Our starting design is a 78-residue helical minibinder that lays its first two helices across a loop-rich face of an F5/8 type C domain-containing protein from Panheteroptera. The target sequence may be just one domain of that protein. Every structure here is computed, and every effect on binding is a model's judgment of the interface rather than a measurement.

The target: MDLINNISVSSVLNRDSKTFGKKNIIDGSSDTCWHSAEGTPQWVKFSFKEDVTIKGFEIQFQGGFAGKQCTFKNHTAHNEEEQFYSEDINGVQKFLLTKPMAGNIFSFHFETSTDFFGRIVIYGVKFLFDDS

The starting binder: SKEMKEALKKYLRKLLEPANESKGKGRKIVIEAMIPYIEYNLKRAGKEDKLEEVVKELESIEDDDEFIESIAKKVFGL

Modelled complex:
Amino acid sequence: MDLINNISVSSVLNRDSKTFGKKNIIDGSSDTCWHSAEGTPQWVKFSFKEDVTIKGFEIQFQGGFAGKQCTFKNHTAHNEEEQFYSEDINGVQKFLLTKPMAGNIFSFHFETSTDFFGRIVIYGVKFLFDDS
Amino acid sequence: SKEMKEALKKYLRKLLEPANESKGKGRKIVIEAMIPYIEYNLKRAGKEDKLEEVVKELESIEDDDEFIESIAKKVFGL
Repeated sequence: MDLINNISVSSVLNRDSKTFGKKNIIDGSSDTCWHSAEGTPQWVKFSFKEDVTIKGFEIQFQGGFAGKQCTFKNHTAHNEEEQFYSEDINGVQKFLLTKPMAGNIFSFHFETSTDFFGRIVIYGVKFLFDDS
Repeated sequence: SKEMKEALKKYLRKLLEPANESKGKGRKIVIEAMIPYIEYNLKRAGKEDKLEEVVKELESIEDDDEFIESIAKKVFGL
């Protein structure tokens, strides 16, 4: 949480950043969420204050508005990305990368959504760091 | 059309199962996701100022079938 410098998102439903904005993704509350506008793809970009090594992440969607075909990208090292496939559930889902990614700018790309209109709803994201 | 209304109701029923497991916040998410379409219909009827009233009405519905039917009516104006 303290390691994150900035978050940006592709869109916010009705441009209502106060209710559905990007800050809700890391505020530690499962009662607040980012709710994207319609259309695919949707994305979330994280910049960190310093270089980190990410070995995985946890994401909690609202079922019905989950990512389906998803990509995690490292913008610090070109061409470093990994596809993952989320389930359409409310529970926190944990994903481990096949190889840890080192850098300071990363993004999630929700290429498709379980929502017919392409919306994504995320209650929270937590990164799993490789500190060893 | 009737086919489109029934398709929306089927879709809403699929969304509602995980929404109900989220202790009410999921239902609010479903309502909010439908707001653009409800608002569009209200604007066409000259009732744009009724959006908050409609949202509060939908939030008060506890029965799943009633909830789904009400959203579909607000979206299609039927």

From helix 1, binder Y11 lies against target F116 and F117 and hydrogen-bonds to target D115, while binder L15 and P18 cover target G63, G64 and F65. In the following loop, binder S22 hydrogen-bonds to target Q62 and N90. From helix 2, binder K25 forms a salt bridge with target D31, and binder I29 and A33 meet target F65. Each variant is compared with the incumbent, the best design up to that point.

## Lysine at 18

P18K is less likely to bind, by the model. The proline rests on target G63, and its backbone hydrogen-bonds to target N90. With lysine the model cannot place the binder reliably, perhaps because a long, flexible chain suits this spot less well.

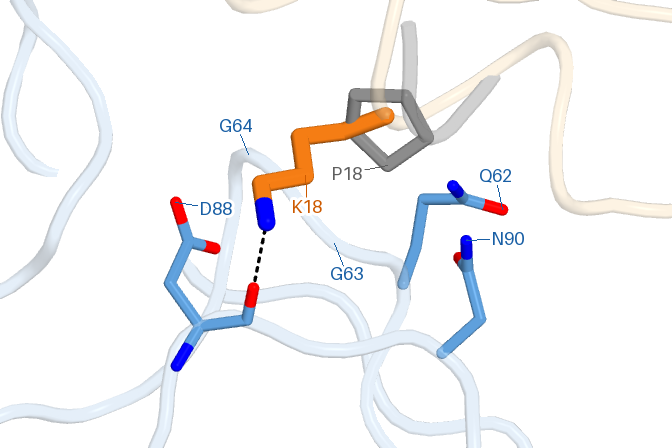
P18K near target Q62, G63, G64, D88 and N90, with the old side chain gray, the new one orange and target residues blue. These views use one predicted model apiece and draw its polar contacts as dashes; only those that persist from model to model count as bonds in the text.

## Asparagine at 34

M34N is computed to be unfavorable. The methionine only grazes target F117 and R119, yet the variant has no dependable placement. Asparagine, being polar and poor at forming helices, may unsettle helix 2.

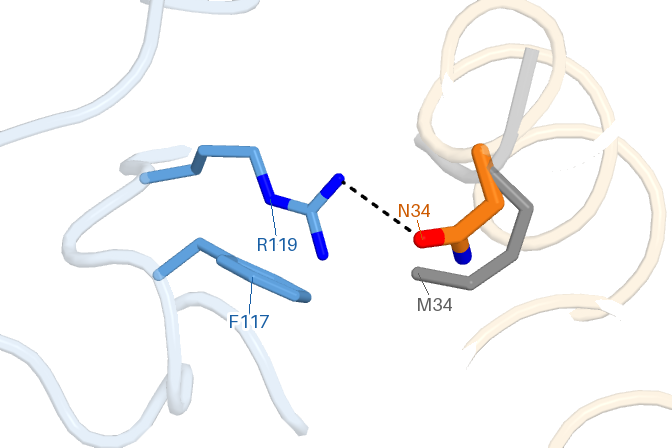
M34N beside target F117 and R119.

## Glycine at 19

With A19G, predicted binding is reduced. The alanine merely brushes target Q62, so contacts hardly explain why the binder's position becomes uncertain. Glycine may loosen the end of helix 1.

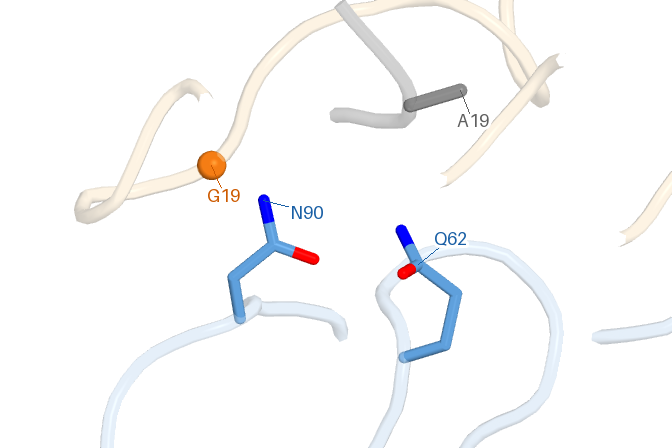
A19G, overlaid on the earlier pose, near target Q62 and N90.

## Positions 15, 18, 25 and 29

L15A+P18V+K25N+I29F comes out behind in the prediction. It alters the residues covering target G63 to F65 and removes the charge paired with target D31. No reliable arrangement emerges, and we cannot single out a cause.

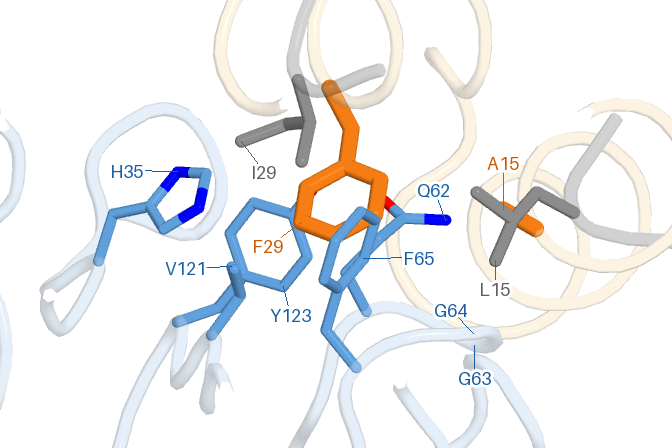
I29F and L15A, overlaid on the earlier pose, near target H35, Q62, G64 and F65.

## Methionine at 25

K25M leaves predicted binding about unchanged. The salt bridge to target D31 and a hydrogen bond to the backbone of target S30 give way to nonpolar contact with target Y123. The trade appears even, and we keep the starting design.

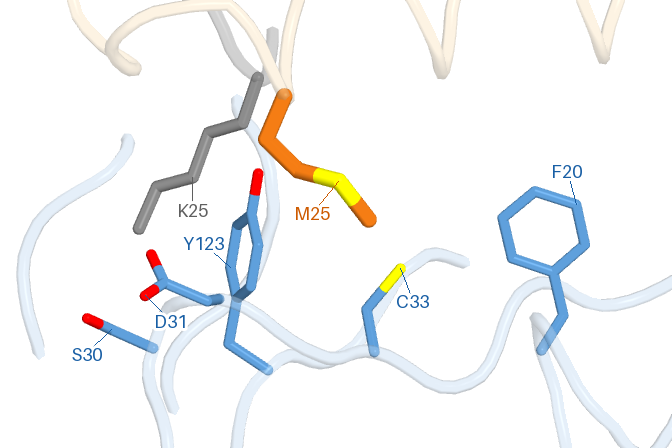
K25M near target S30, D31 and Y123.

## Positions 15, 21, 33 and 35

L15E+E21Y+A33D+I35H is a poorer predicted binder. Acids replace the leucine and alanine that lie against target F65, and the model finds no convincing fit. Charge beside that ring may be costly, but these replacements are not separated.

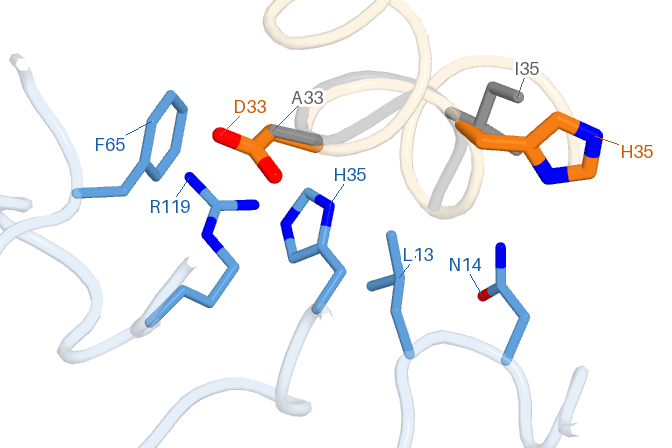
A33D and I35H, overlaid on the earlier pose, near target N14, H35, F65 and R119.

## Histidine at 18, leucine at 50

P18H+K50L is more likely to bind, by the model, and becomes the incumbent. Histidine keeps the proline's contacts with target G63 and N90 and adds a hydrogen bond to target D88. Position 50, in helix 3, has no lasting target contact with either side chain. That points toward the histidine, though neither replacement is tested alone.

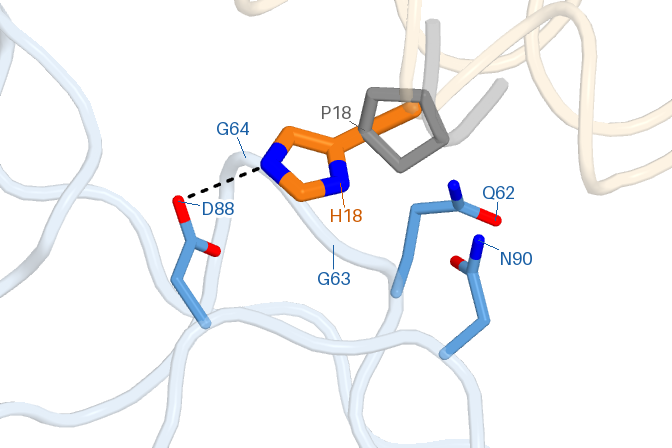
P18H near target G63, D88 and N90.

## Tyrosine at 18

H18Y comes out far behind in the prediction. Histidine fits against target G63 and D88, whereas tyrosine leaves the binder's placement unresolved. Its longer ring system may put the hydrogen-bonding group in the wrong place.

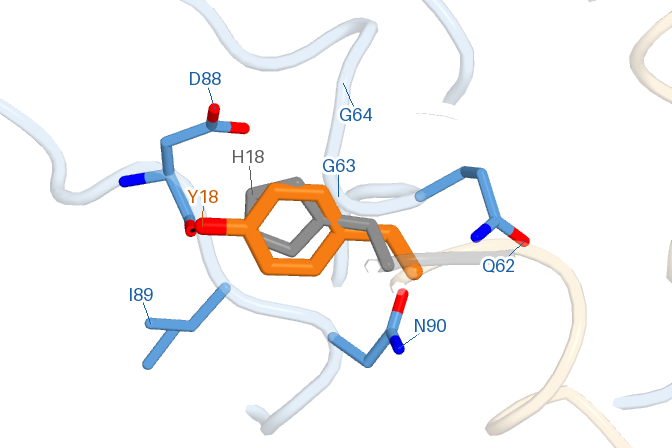
H18Y near target G63, D88 and N90.

## Asparagine at 35

I35N is computed to be strongly unfavorable. The isoleucine has no persistent target contact, so the interface does not explain why the model can no longer seat the binder. The cost may lie within helix 2.

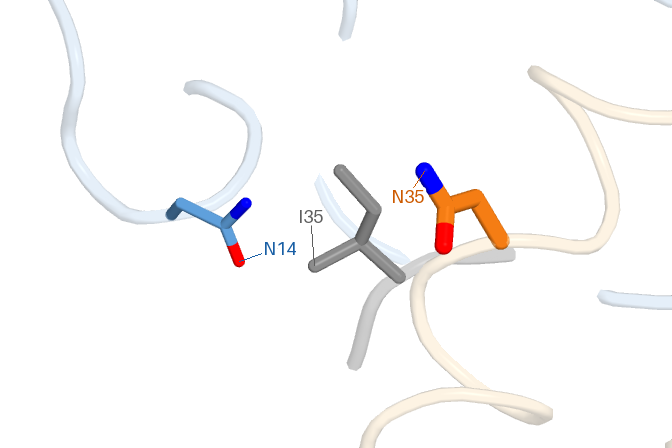
I35N near target N14.

## Leucine at 29

Predicted binding is improved with I29L, which we carry forward. Isoleucine lies against target Q62, F65, V121 and Y123, while leucine only skims target Q62. Elsewhere, binder M4 reaches target F116 and binder Y11 reaches target G64, but binder S22 loses its hydrogen bonds. Local contacts do not explain the gain, which may come from this rearrangement.

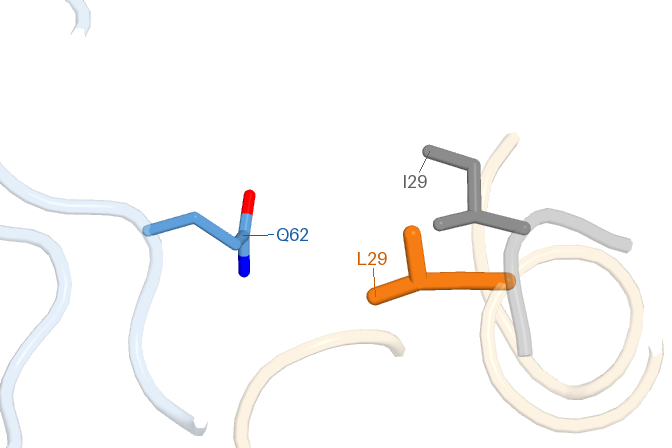
I29L beside target Q62, with the old binder overlaid on the new pose.

## Glycine at 33

A33G is a far better predicted binder and takes over as the incumbent. The backbone hydrogen bond to target R119 survives, and the binder shifts. Binder Y11, K14 and H18 gain hydrogen bonds to the backbones of target F116, T114 and G64, respectively, while binder M4 and L8 leave target F116. Removing the methyl group plausibly lets the helices settle more comfortably.

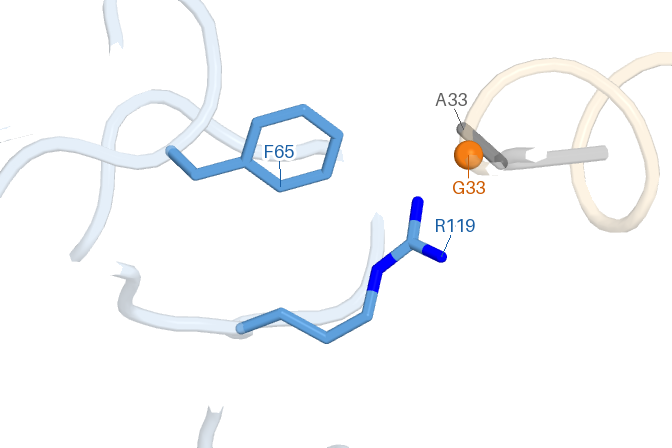
A33G beside target F65 and R119.

## Arginine at 40

Y40R sharply reduces predicted binding. Tyrosine lies against target F116 and F117, whereas arginine finds no regular partner. The binder moves, losing the new hydrogen bonds from its K14 and H18. Those phenylalanines seem to prefer an aromatic neighbor.

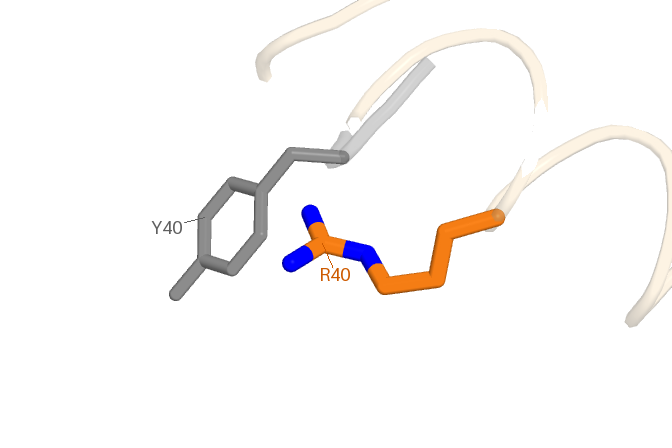
Y40R with the old binder overlaid on the new pose and no target residue close enough to draw.

## Positions 25, 32, 36 and 60

K25I+E32Q+P36D+S60N comes out ahead in the prediction, and all four replacements are kept. Aspartate at 36 retains the proline's contact with target F117 and adds a salt bridge to target R119. Position 25 stays marginal, and positions 32 and 60 have no sustained target contact. Binder L29 trades target F65 for F20. The salt bridge is an attractive explanation, but it is not isolated.

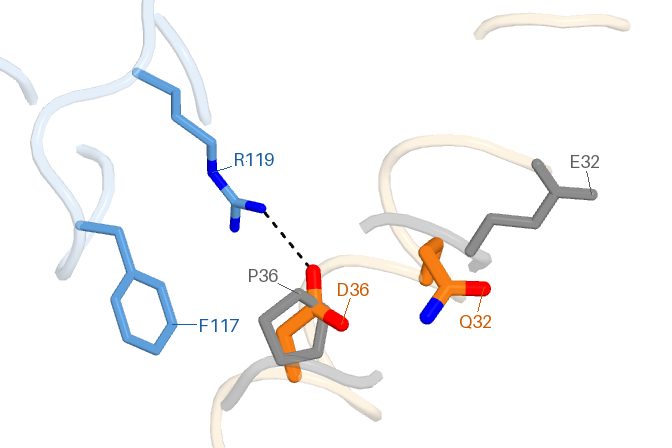
P36D and E32Q with target F117 and R119.

## Positions 14, 25, 26 and 29

By the model, K14Q+I25V+G26D+L29D is far less likely to bind. It removes the charge paired with target D88 and puts an acid where leucine meets target F20, H35 and V121. Either could contribute to the lack of a trustworthy placement, as could the other replacements.

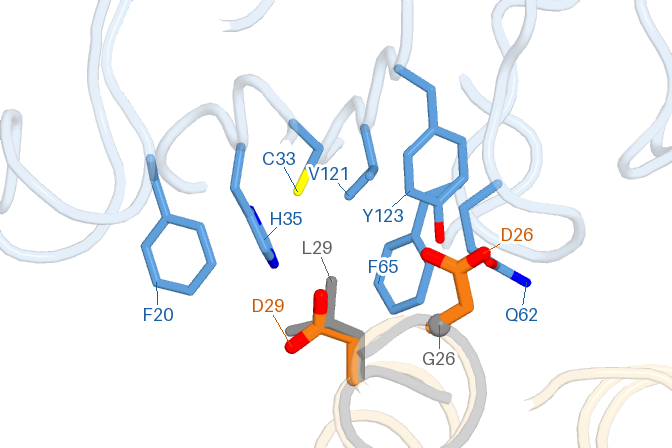
L29D and G26D, overlaid on the earlier pose, near target F20, H35, Q62, V121 and Y123.

## Phenylalanine at 14, methionine at 36

K14F+D36M is a much poorer predicted binder. Phenylalanine touches target G64 and D88, and methionine touches target E38 and F117. However, the salt bridges to target D88 and R119 are gone, as is the hydrogen bond to target T114. Nonpolar contact apparently cannot replace them, though we cannot divide the cost.

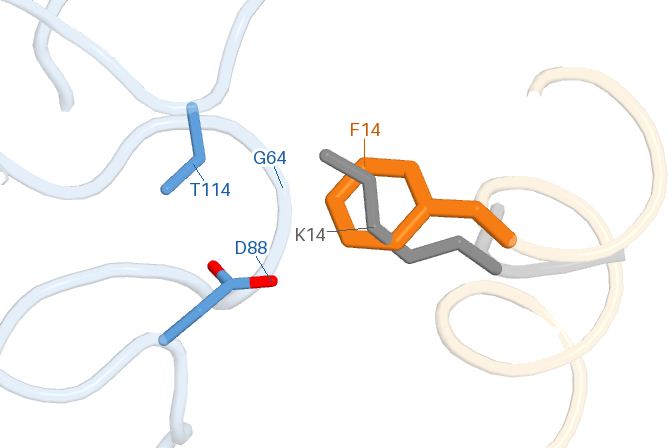
K14F near target G64, D88 and T114.

## Positions 14, 29, 33 and 40

K14F+L29I+G33N+Y40H is computed to be highly unfavorable. Isoleucine and histidine preserve their predecessors' contacts, and asparagine hydrogen-bonds to target R119. Yet position 14 again loses its polar bonds, and position 33 gains bulk. Both are suspects, without either being established.

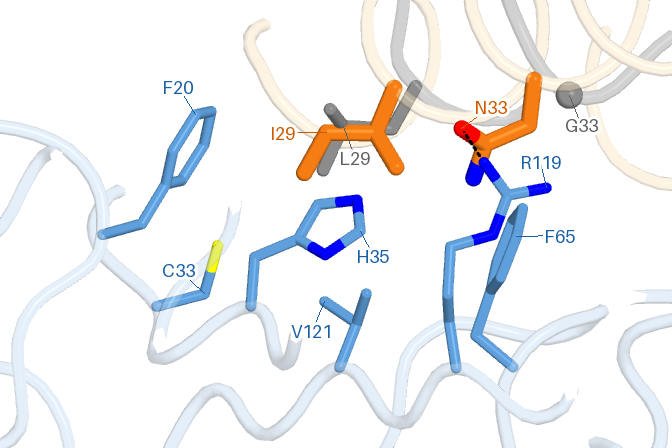
L29I and G33N near target F20, H35, F65, R119 and V121.

## Glutamate at 29

With L29E, predicted binding is greatly reduced. Leucine nestles among target F20, H35 and V121, but glutamate only brushes target N14. The binder shifts, and its K14 loses the hydrogen bond to target T114. This largely nonpolar patch probably resists a charge.

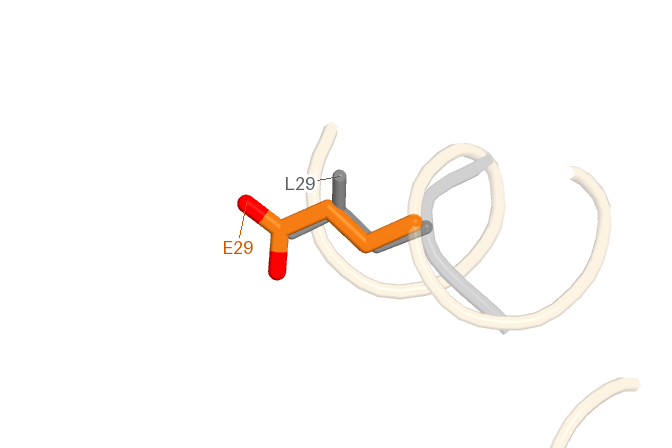
L29E with the old binder overlaid on the new pose and no target residue near enough to draw.

## Tryptophan at 33

G33W falls far behind in the prediction. Glycine only lightly contacts target F65 and R119. Tryptophan presses against both, reaches target L13 and hydrogen-bonds to target H35, but binder D36 loses touch with target F117. Despite the added contact, the bulk may prop helix 2 away.

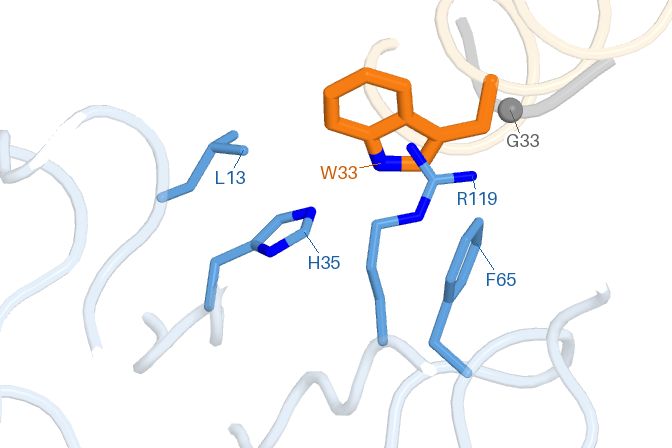
G33W among target L13, H35, F65 and R119.

## Isoleucine at 11

Y11I is much less likely to bind, by the model. Tyrosine lies on target F116 and hydrogen-bonds to its backbone, while isoleucine instead meets target G64, F65 and D115. Binder K14 also loses its bonds to target D88 and T114, suggesting that the tyrosine holds helix 1 in position.

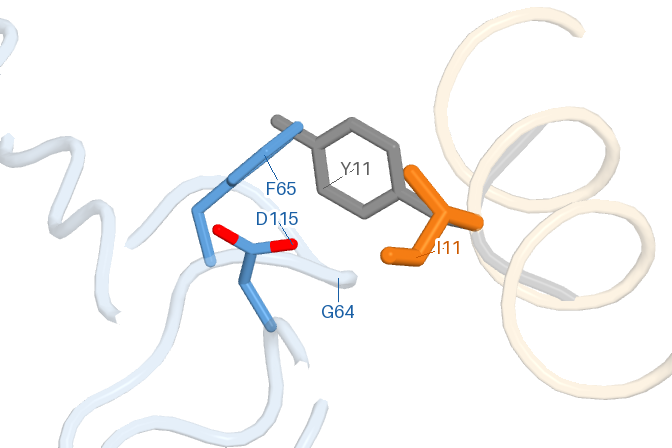
Y11I near target G64, F65 and D115, with the old binder overlaid on the new pose.

## What the target wants

The best design overall carries P18H+K25I+I29L+E32Q+A33G+P36D+K50L+S60N. It is a far better predicted binder than the start, and the model is confident in its interface.

The final binder: SKEMKEALKKYLRKLLEHANESKGIGRKLVIQGMIDYIEYNLKRAGKEDLLEEVVKELENIEDDDEFIESIAKKVFGL

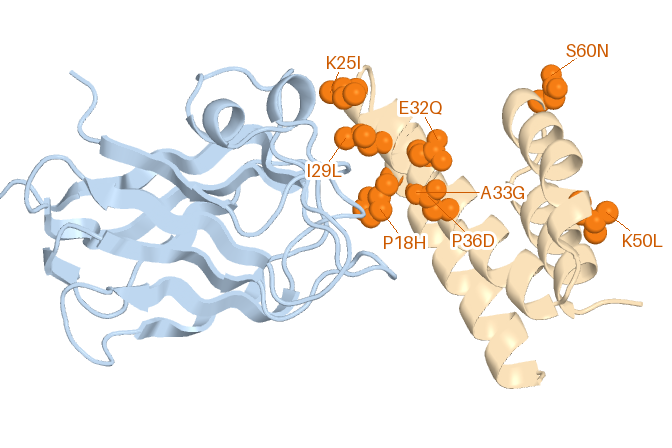
The final complex, with the target pale blue, the binder pale orange and side chains that differ from the start as orange spheres.

The predictions favor aromatic cover for target F116 and F117, supplied by binder Y11 and Y40, with binder Y37 alongside. They favor a leucine at binder position 29 against target F20, H35 and V121, and glycine at 33, where space appears limited. Around these, the preferred design matches polar partners: binder K14 and H18 with target D88 and nearby backbone, binder S22 with target Q62 and N90, and binder D36 with target R119. The support for K14 and D36 comes from combined replacements.

The predictions argue against charge at binder positions 29 and 40, a bulky residue at 33, isoleucine at 11, and lysine or tyrosine at 18. They also disfavor glycine at 19 and asparagine at 34 or 35, even though those positions make little contact with the target.